The target is a putative restriction endonuclease domain-containing protein from Nocardiopsaceae.

Target sequence: MSIAEAEAEAETVDTVPSHWEVVLRAWEQLDLPEGWRAEIIEGDIHIVTPPKDEHSEIIDQLQTRLFREKFRDGSRISECTVHQNIDLRIPAHGSLSIPDLVILPGRILDRAPEHSAADALLVVEVTSKSTADRDRRAKLRGYAHAHIPLYLLVDRWDPITGRGEVTLFSSPEDGRYTDITKVPFGKDIHLPEPFDLTLDASGLPA

Starting binder sequence: MSRSPSSLYIDFGGDEVEVVVEAARAPDDDDDVDVAVLRVRLAGGRFFLVLPVPREAFEELFEHLKRKRRERRR

This is the structural model for those sequences.
């Protein structure tokens, strides 16, 4: 077998679409009703109905707190940008997530490669009944695999306490977060570097 | 007219498609939110579509997809 024949065989094998390419193409071709969304969770497409008003209220309150900090004199996050409804792709983990909030270190247009999760500093998810605990757990793995330094989970019905809880996951290593801080709604939670700021969870609806 | 969930059509760019519908209920949830699971098989592999229930949400999605299929055939 010549080198050219070996390279041709390798090139032919490389033209077979991977599972990720198949699922991503299917995701791109879905045409959902207005307000509906789809994510890819560990190789499967999860279709999500539009959010309820309570979910949207929590997002508004969190975003407002982040903007207040962003615009304070001397803020460590003055150059960061806050986004809703952008997709983060983690092909090696078979995941495409659309977090409720994504905080980038700079402009989204400067992110490379396009749709990359690698630059995200913080992702925020607010649970709803329709997104099932299983989906939340798979997203946790995906974000850790992407080495996103901070994941903030606002769980309206924590599976253990049955109450509204805010959990900060940090220090991603080997596809999992190694540091976990959990507080009930109404208590402060501290975001470490690069944010070094305290988020007030008072007033979050249950 | 309501069609069986097993009749769901999804156009994936001309690839061979097998859609197997499996309904499931999320047990013991405070809101009793149901989840239907659809298994789709394509030439390059398979994956699941995880869909919300109740029936009205599933039927809404199903009718939307049927309408889009007819529009593409024009």
């Amino acid at each position: 077998m010549s080198i050219a024949e070996a390279e041709a065989e390798a090139e032919t094998v490389d033209t077979v679409p991977s599972h990720w390419e198949v699922v991503l193409r299917a995701w791109e071709q879905l045409d959902l009703p207005e307000g509906w969304r789809a994510e890819i969770i560990e190789g499967d497409i999860h279709i999500v109905t539009p959010p309820k008003d309570e979910h949207s209220e929590i997002i508004d309150q969190l975003q407002t707190r982040l903007f207040r900090e962003k615009f304070r004199d001397g803020s460590r996050i003055s150059e960061c940008t806050v986004h809703q409804n952008i997709d983060l792709r983690i092909p090696a983990h078979g995941s495409l997530s659309i977090p409720d909030l994504v905080i980038l270190p700079g402009r989204i247009l400067d992110r490379a490669p396009e749709h990359s999760a690698a630059d995200a500093l913080l992702v925020v998810e607010v649970t709803s009944k329709s997104t099932a605990d299983r989906d939340r757990r798979a997203k946790l793995r995906g974000y850790a695999h992407a080495h996103i330094p901070l994941y903030l989970l606002v769980d309206r019905w924590d599976p253990i306490t049955g109450r509204g809880e805010v959990t900060l996951f940090s220090s991603p290593e080997d596809g999992r977060y190694t540091d976990i801080t959990k507080v009930p709604f109404g208590k402060d939670i501290h975001l470490p570097e690069p944010f070094d700021l305290t988020l007030d969870a008072s007033g979050l609806p249950a | 007219m309501s069609r069986s969930p097993s009749s769901l059509y999804i156009d994936f760019g001309g690839d061979e498609v097998e859609v197997v519908v499996e309904a499931a209920r999320a047990p013991d949830d405070d809101d009793d939110v149901d989840v239907a699971v659809l298994r789709v098989r394509l030439a390059g592999g398979r994956f699941f579509l995880v869909l919300p229930v109740p029936r009205e949400a599933f039927e809404e999605l199903f009718e939307h997809l049927k309408r889009k299929r007819r529009e593409r055939r024009r």

All structures and binding effects here are computed, not measured.

## Trial 1

Problem: Is binding tighter or looser after mutating binder phenylalanine 12 to isoleucine and histidine 64 to tyrosine?

Solution: Neither, as predicted. With or without these first-strand and helix mutations, the binder has no reliable placement on the target. The starting design remains the reference.

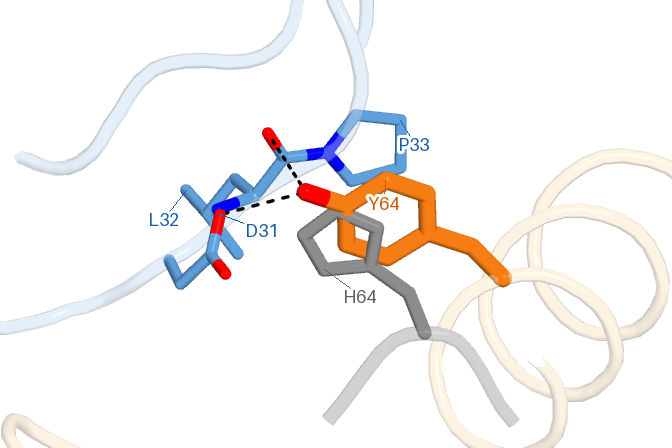
Histidine 64 to tyrosine with target Asp31, Leu32 and Pro33; old side chains are gray, new ones orange and target residues blue. Only one of the repeated predictions is pictured each time, with dashes for its possible hydrogen bonds; the text goes by what most predictions agree on, which may be fewer bonds.

## Trial 2

Problem: Does binder arginine 72 to glutamine strengthen binding over the reference?

Solution: No, predicted binding weakens. The helix loses a positive charge, but neither version docks reliably, so contacts offer no explanation.

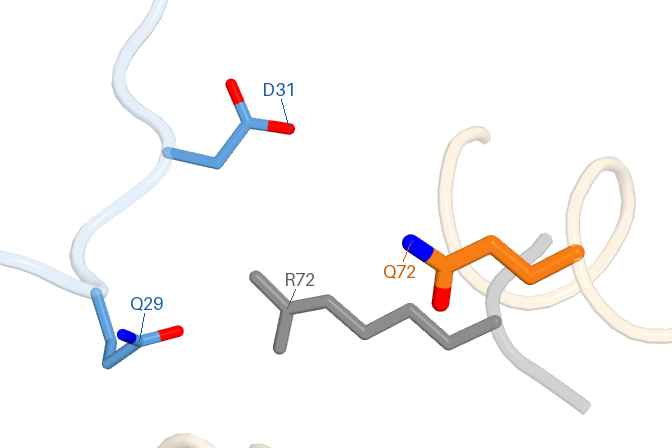
Arginine 72 to glutamine, with target Gln29 and Asp31.

## Trial 3

Problem: Characterise the effect of binder phenylalanine 47 to leucine on binding.

Solution: Unfavourable: predicted binding suffers. This fourth-strand position stays hydrophobic but loses its aromatic ring. Docking remains uncertain.

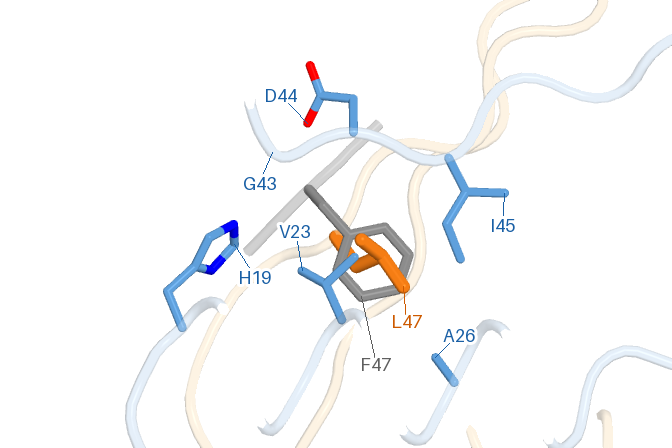
Phenylalanine 47 to leucine, with target residues including Val23, Ala26 and Ile45.

## Trial 4

Problem: Would binding be better or worse after binder phenylalanine 47 to threonine?

Solution: Worse, by prediction. A small, polar side chain also falls short of the ring, again with no dependable contacts.

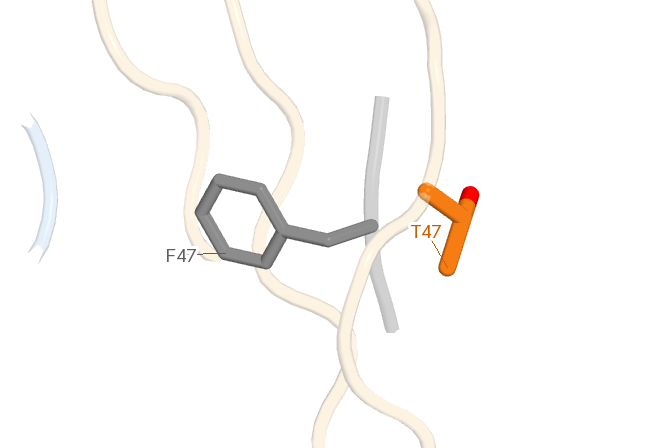
Phenylalanine 47 to threonine, with the old binder overlaid on the new pose and no target residue close enough to draw.

## Trial 5

Problem: Does the binder with phenylalanine 47 to asparagine and valine 50 to leucine bind worse than the reference?

Solution: Yes, it is predicted to be worse. Placement is unresolved and these fourth-strand mutations cannot be separated, though the repeated losses suggest that position 47 favours a large aromatic side chain.

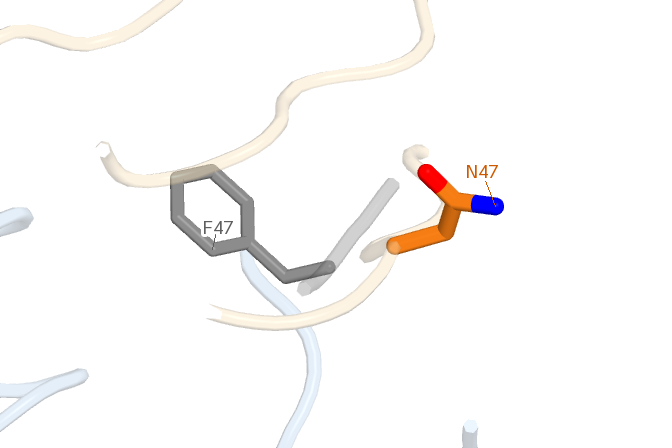
Phenylalanine 47 to asparagine, with the old binder overlaid on the new pose and no target residue close enough to draw.

## Trial 6

Problem: Label binder aspartate 31 to asparagine as a gain, a loss or neutral for binding.

Solution: A predicted loss. A loop gives up a negative charge, but there are no trustworthy contacts to say why that matters.

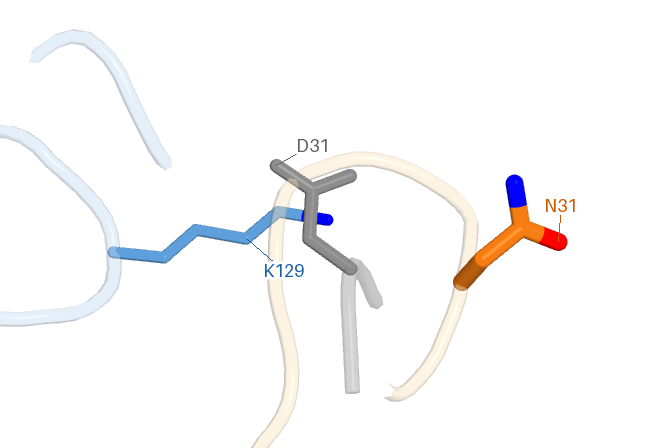
Aspartate 31 to asparagine, with target Lys129.

## Trial 7

Problem: Is binding tighter or looser after binder phenylalanine 48 to asparagine and proline 52 to aspartate?

Solution: Tighter, as modelled, and the binder now docks convincingly. In its fourth strand, Asn48 rests against target Asp44 and hydrogen-bonds to it through both side chain and backbone. The backbones of binder Asn48 and Asp52 pair with those of target Ile45 and Ile47, respectively.

Removing proline frees a backbone NH, which may help the strands pair, but neither mutation can take sole credit. Both carry forward as the new reference.

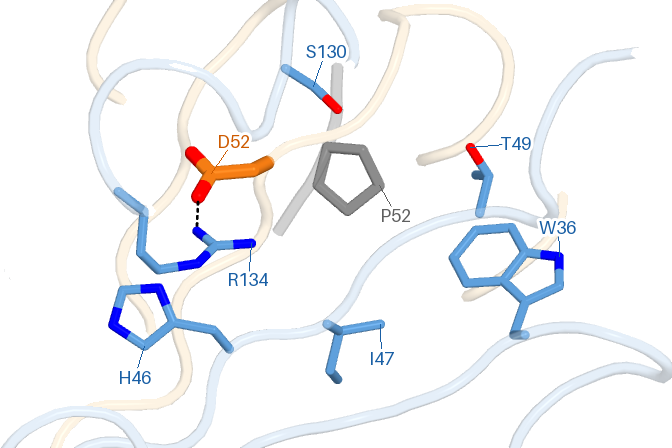
Proline 52 to aspartate, with target residues including Ile47, Thr49 and Ser130.

## Trial 8

Problem: Does binder aspartate 11 to asparagine strengthen binding?

Solution: No, predicted binding roughly matches the reference, which stays. Either side chain only grazes target Gln29, so this first-strand charge seems unimportant.

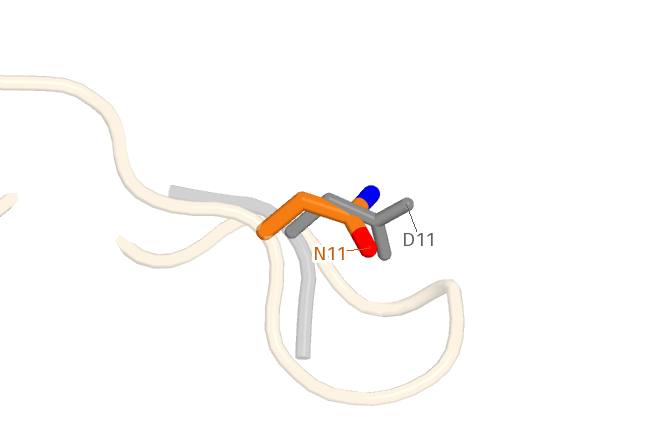
Aspartate 11 to asparagine, with no target residue close enough to draw.

## Trial 9

Problem: Characterise the effect of binder asparagine 48 to valine on binding.

Solution: Unfavourable: predicted binding suffers, and docking becomes uncertain. Valine cannot reproduce asparagine's side-chain hydrogen bond to target Asp44, suggesting that a polar partner helps anchor the strand here.

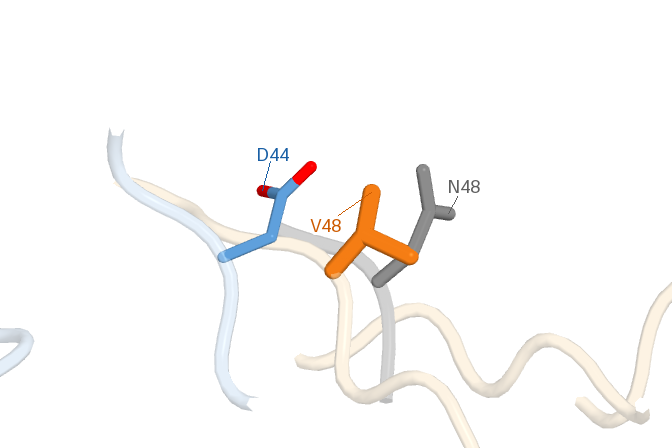
Asparagine 48 to valine, with target Asp44.

## Trial 10

Problem: Would binding be better or worse after binder glycine 13 to phenylalanine and leucine 49 to proline?

Solution: Far worse, by prediction, with no reliable docking. In the reference, the loop's Gly13 brushes target Gln29, while Leu49 lies against target Ile45 and Ile47. Proline could distort the pairing strand, or phenylalanine could strain the loop.

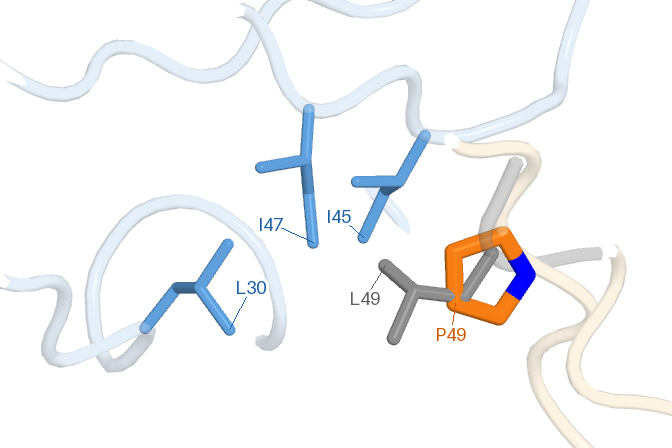
Leucine 49 to proline, with target Leu30, Ile45 and Ile47.

## Trial 11

Problem: Does the binder with histidine 64 to leucine bind worse than the reference?

Solution: Yes, it is predicted to be far worse, and its placement becomes uncertain. From the helix, His64 hydrogen-bonds to the target's Asp31 side chain and Asp31 and Leu32 backbone, and nestles against Leu32 and Pro33. Leucine has no polar group, which probably leaves this loop unanchored.

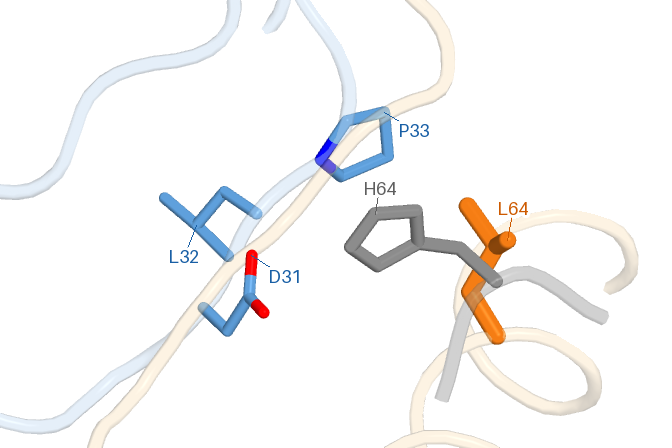
Histidine 64 to leucine, overlaid on the earlier pose, with target Asp31, Leu32 and Pro33.

## Trial 12

Problem: Label binder leucine 51 to lysine as a gain, a loss or neutral for binding.

Solution: A large predicted loss. Leu51, in the fourth strand, sits against target Ile47, whereas the lysine variant finds no clear placement. Burying a charge against that hydrophobic side chain is probably costly.

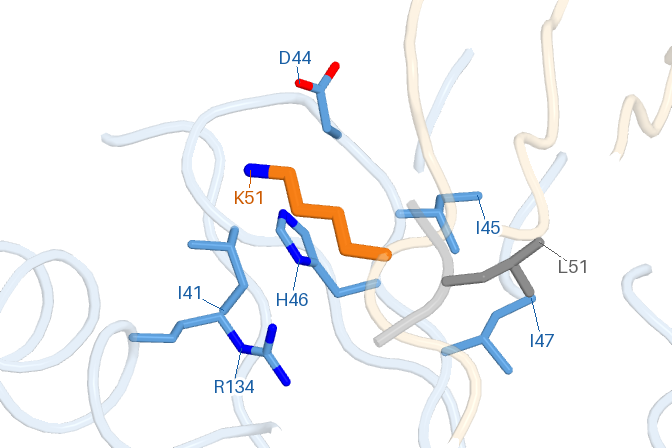
Leucine 51 to lysine, overlaid on the earlier pose, with target residues including Ile45, Ile47 and Arg134.

## Trial 13

Problem: Is binding tighter or looser after binder glycine 45 to glutamate?

Solution: Tighter, as modelled. Glycine, in the fourth strand, hardly reaches target Val22. Glutamate hydrogen-bonds to target His19 and lies along His19 and Val22, and binder Ala43 now meets Val22 too. A nonpolar stem with a polar tip seems to suit this stretch of target helix. This variant becomes the reference.

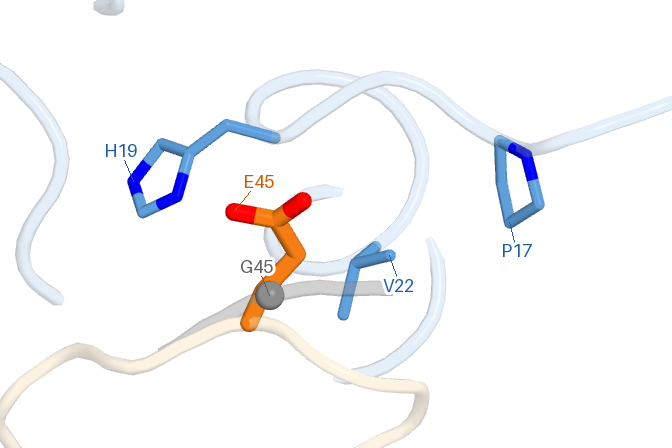
Glycine 45 to glutamate, with target Pro17, His19 and Val22.

## Trial 14

Problem: Do binder alanine 43 to threonine and leucine 49 to lysine together strengthen binding?

Solution: No, predicted binding weakens greatly, and docking becomes unreliable. In the reference, the loop's Ala43 contacts target Val22, and Leu49 contacts target Ile45. Extra bulk at the first site, charge at the second, or both could be responsible.

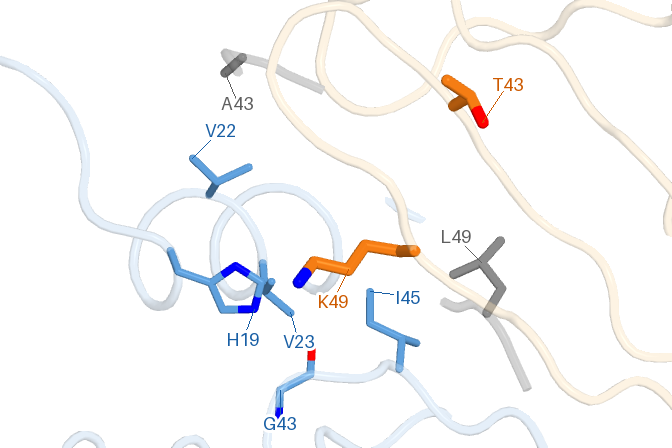
Alanine 43 to threonine and leucine 49 to lysine, overlaid on the earlier pose, with target residues including Val22 and Ile45.

## Trial 15

Problem: Characterise the effect of binder leucine 65 to tyrosine on binding.

Solution: Favourable: predicted binding improves. Leucine only skims target Asp31 from the helix, while tyrosine leans on it and hydrogen-bonds to its backbone. This apparently outweighs the lost packing of binder Val53 against target Trp36 and binder Lys68 against target Asp31. Tyr65 joins the reference.

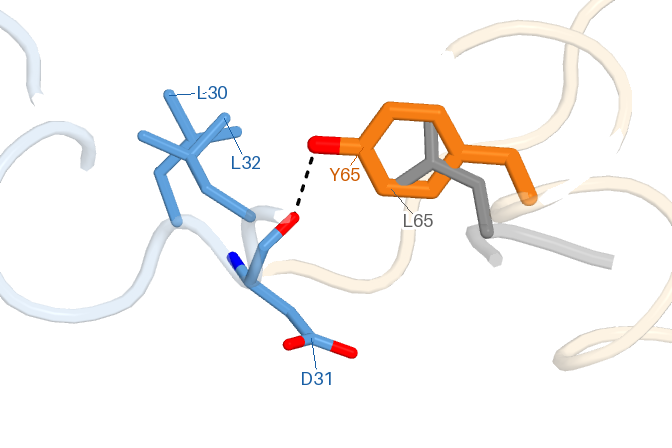
Leucine 65 to tyrosine, with target Leu30, Asp31 and Leu32.

## Trial 16

Problem: Would binding be better or worse after binder glycine 13 to aspartate?

Solution: Worse, by prediction. Aspartate makes fuller contact with target Gln29, and binder Val53 regains target Trp36, but binder Tyr65 no longer packs against target Asp31. That trade may be poor, or the loop may need glycine's flexibility.

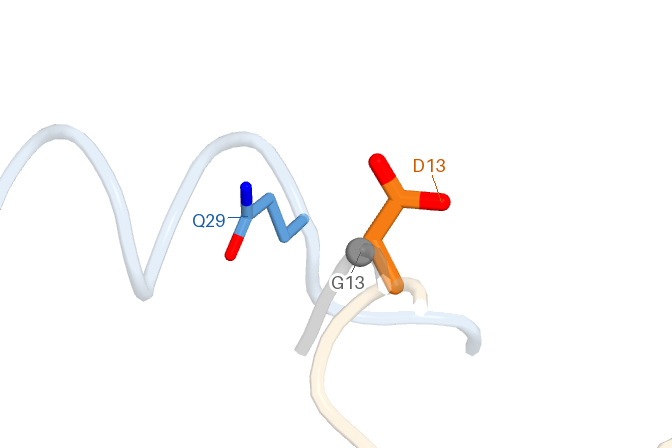
Glycine 13 to aspartate, with target Gln29.

## What the target wants

The best design comes from trial 15. It carries Glu45, Asn48, Asp52 and Tyr65, docks convincingly, and is predicted to bind far better than the start.

Final binder sequence: MSRSPSSLYIDFGGDEVEVVVEAARAPDDDDDVDVAVLRVRLAGERFNLVLDVPREAFEELFEHYKRKRRERRR

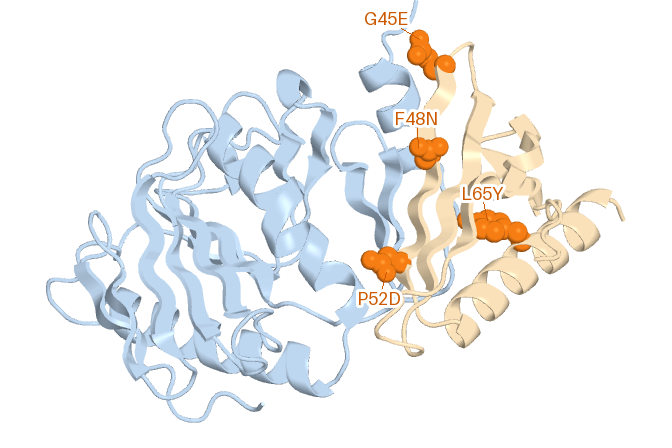
The whole final complex, with the target pale blue, the binder pale orange and side chains that differ from the start as orange spheres.

The predictions favour a binder strand paired with the target's Asp44 to Ile47 strand, through the backbones of binder Asn48 and Val50. Position 48 needs a polar partner for target Asp44. Hydrophobic side chains line the pairing: binder Leu49 and Leu51 meet target Ile45 and Ile47, respectively, and binder Phe47 covers target Val23, Ala26 and Ile45. Binder Phe12 adds packing against target Ala26 and Leu30, while Glu45 supplies a hydrogen-bond partner for target His19.

They also favour a binder helix against the target's Asp31 to Trp36 loop. Polar rings suit this surface, with binder His64 against target Asp31, Leu32 and Pro33, and Tyr65 bonded to the Asp31 backbone. Binder Lys68 forms a salt bridge with target Asp31, and binder Ala57, Glu60 and Leu61 cover target Trp36.

The predictions argue against replacing binder Phe47 or Gly13, putting nonpolar side chains at 48 or 64, and placing lysine at 51. Proline in the pairing strand and lysine at 49 also look risky, although those changes appear only alongside other mutations.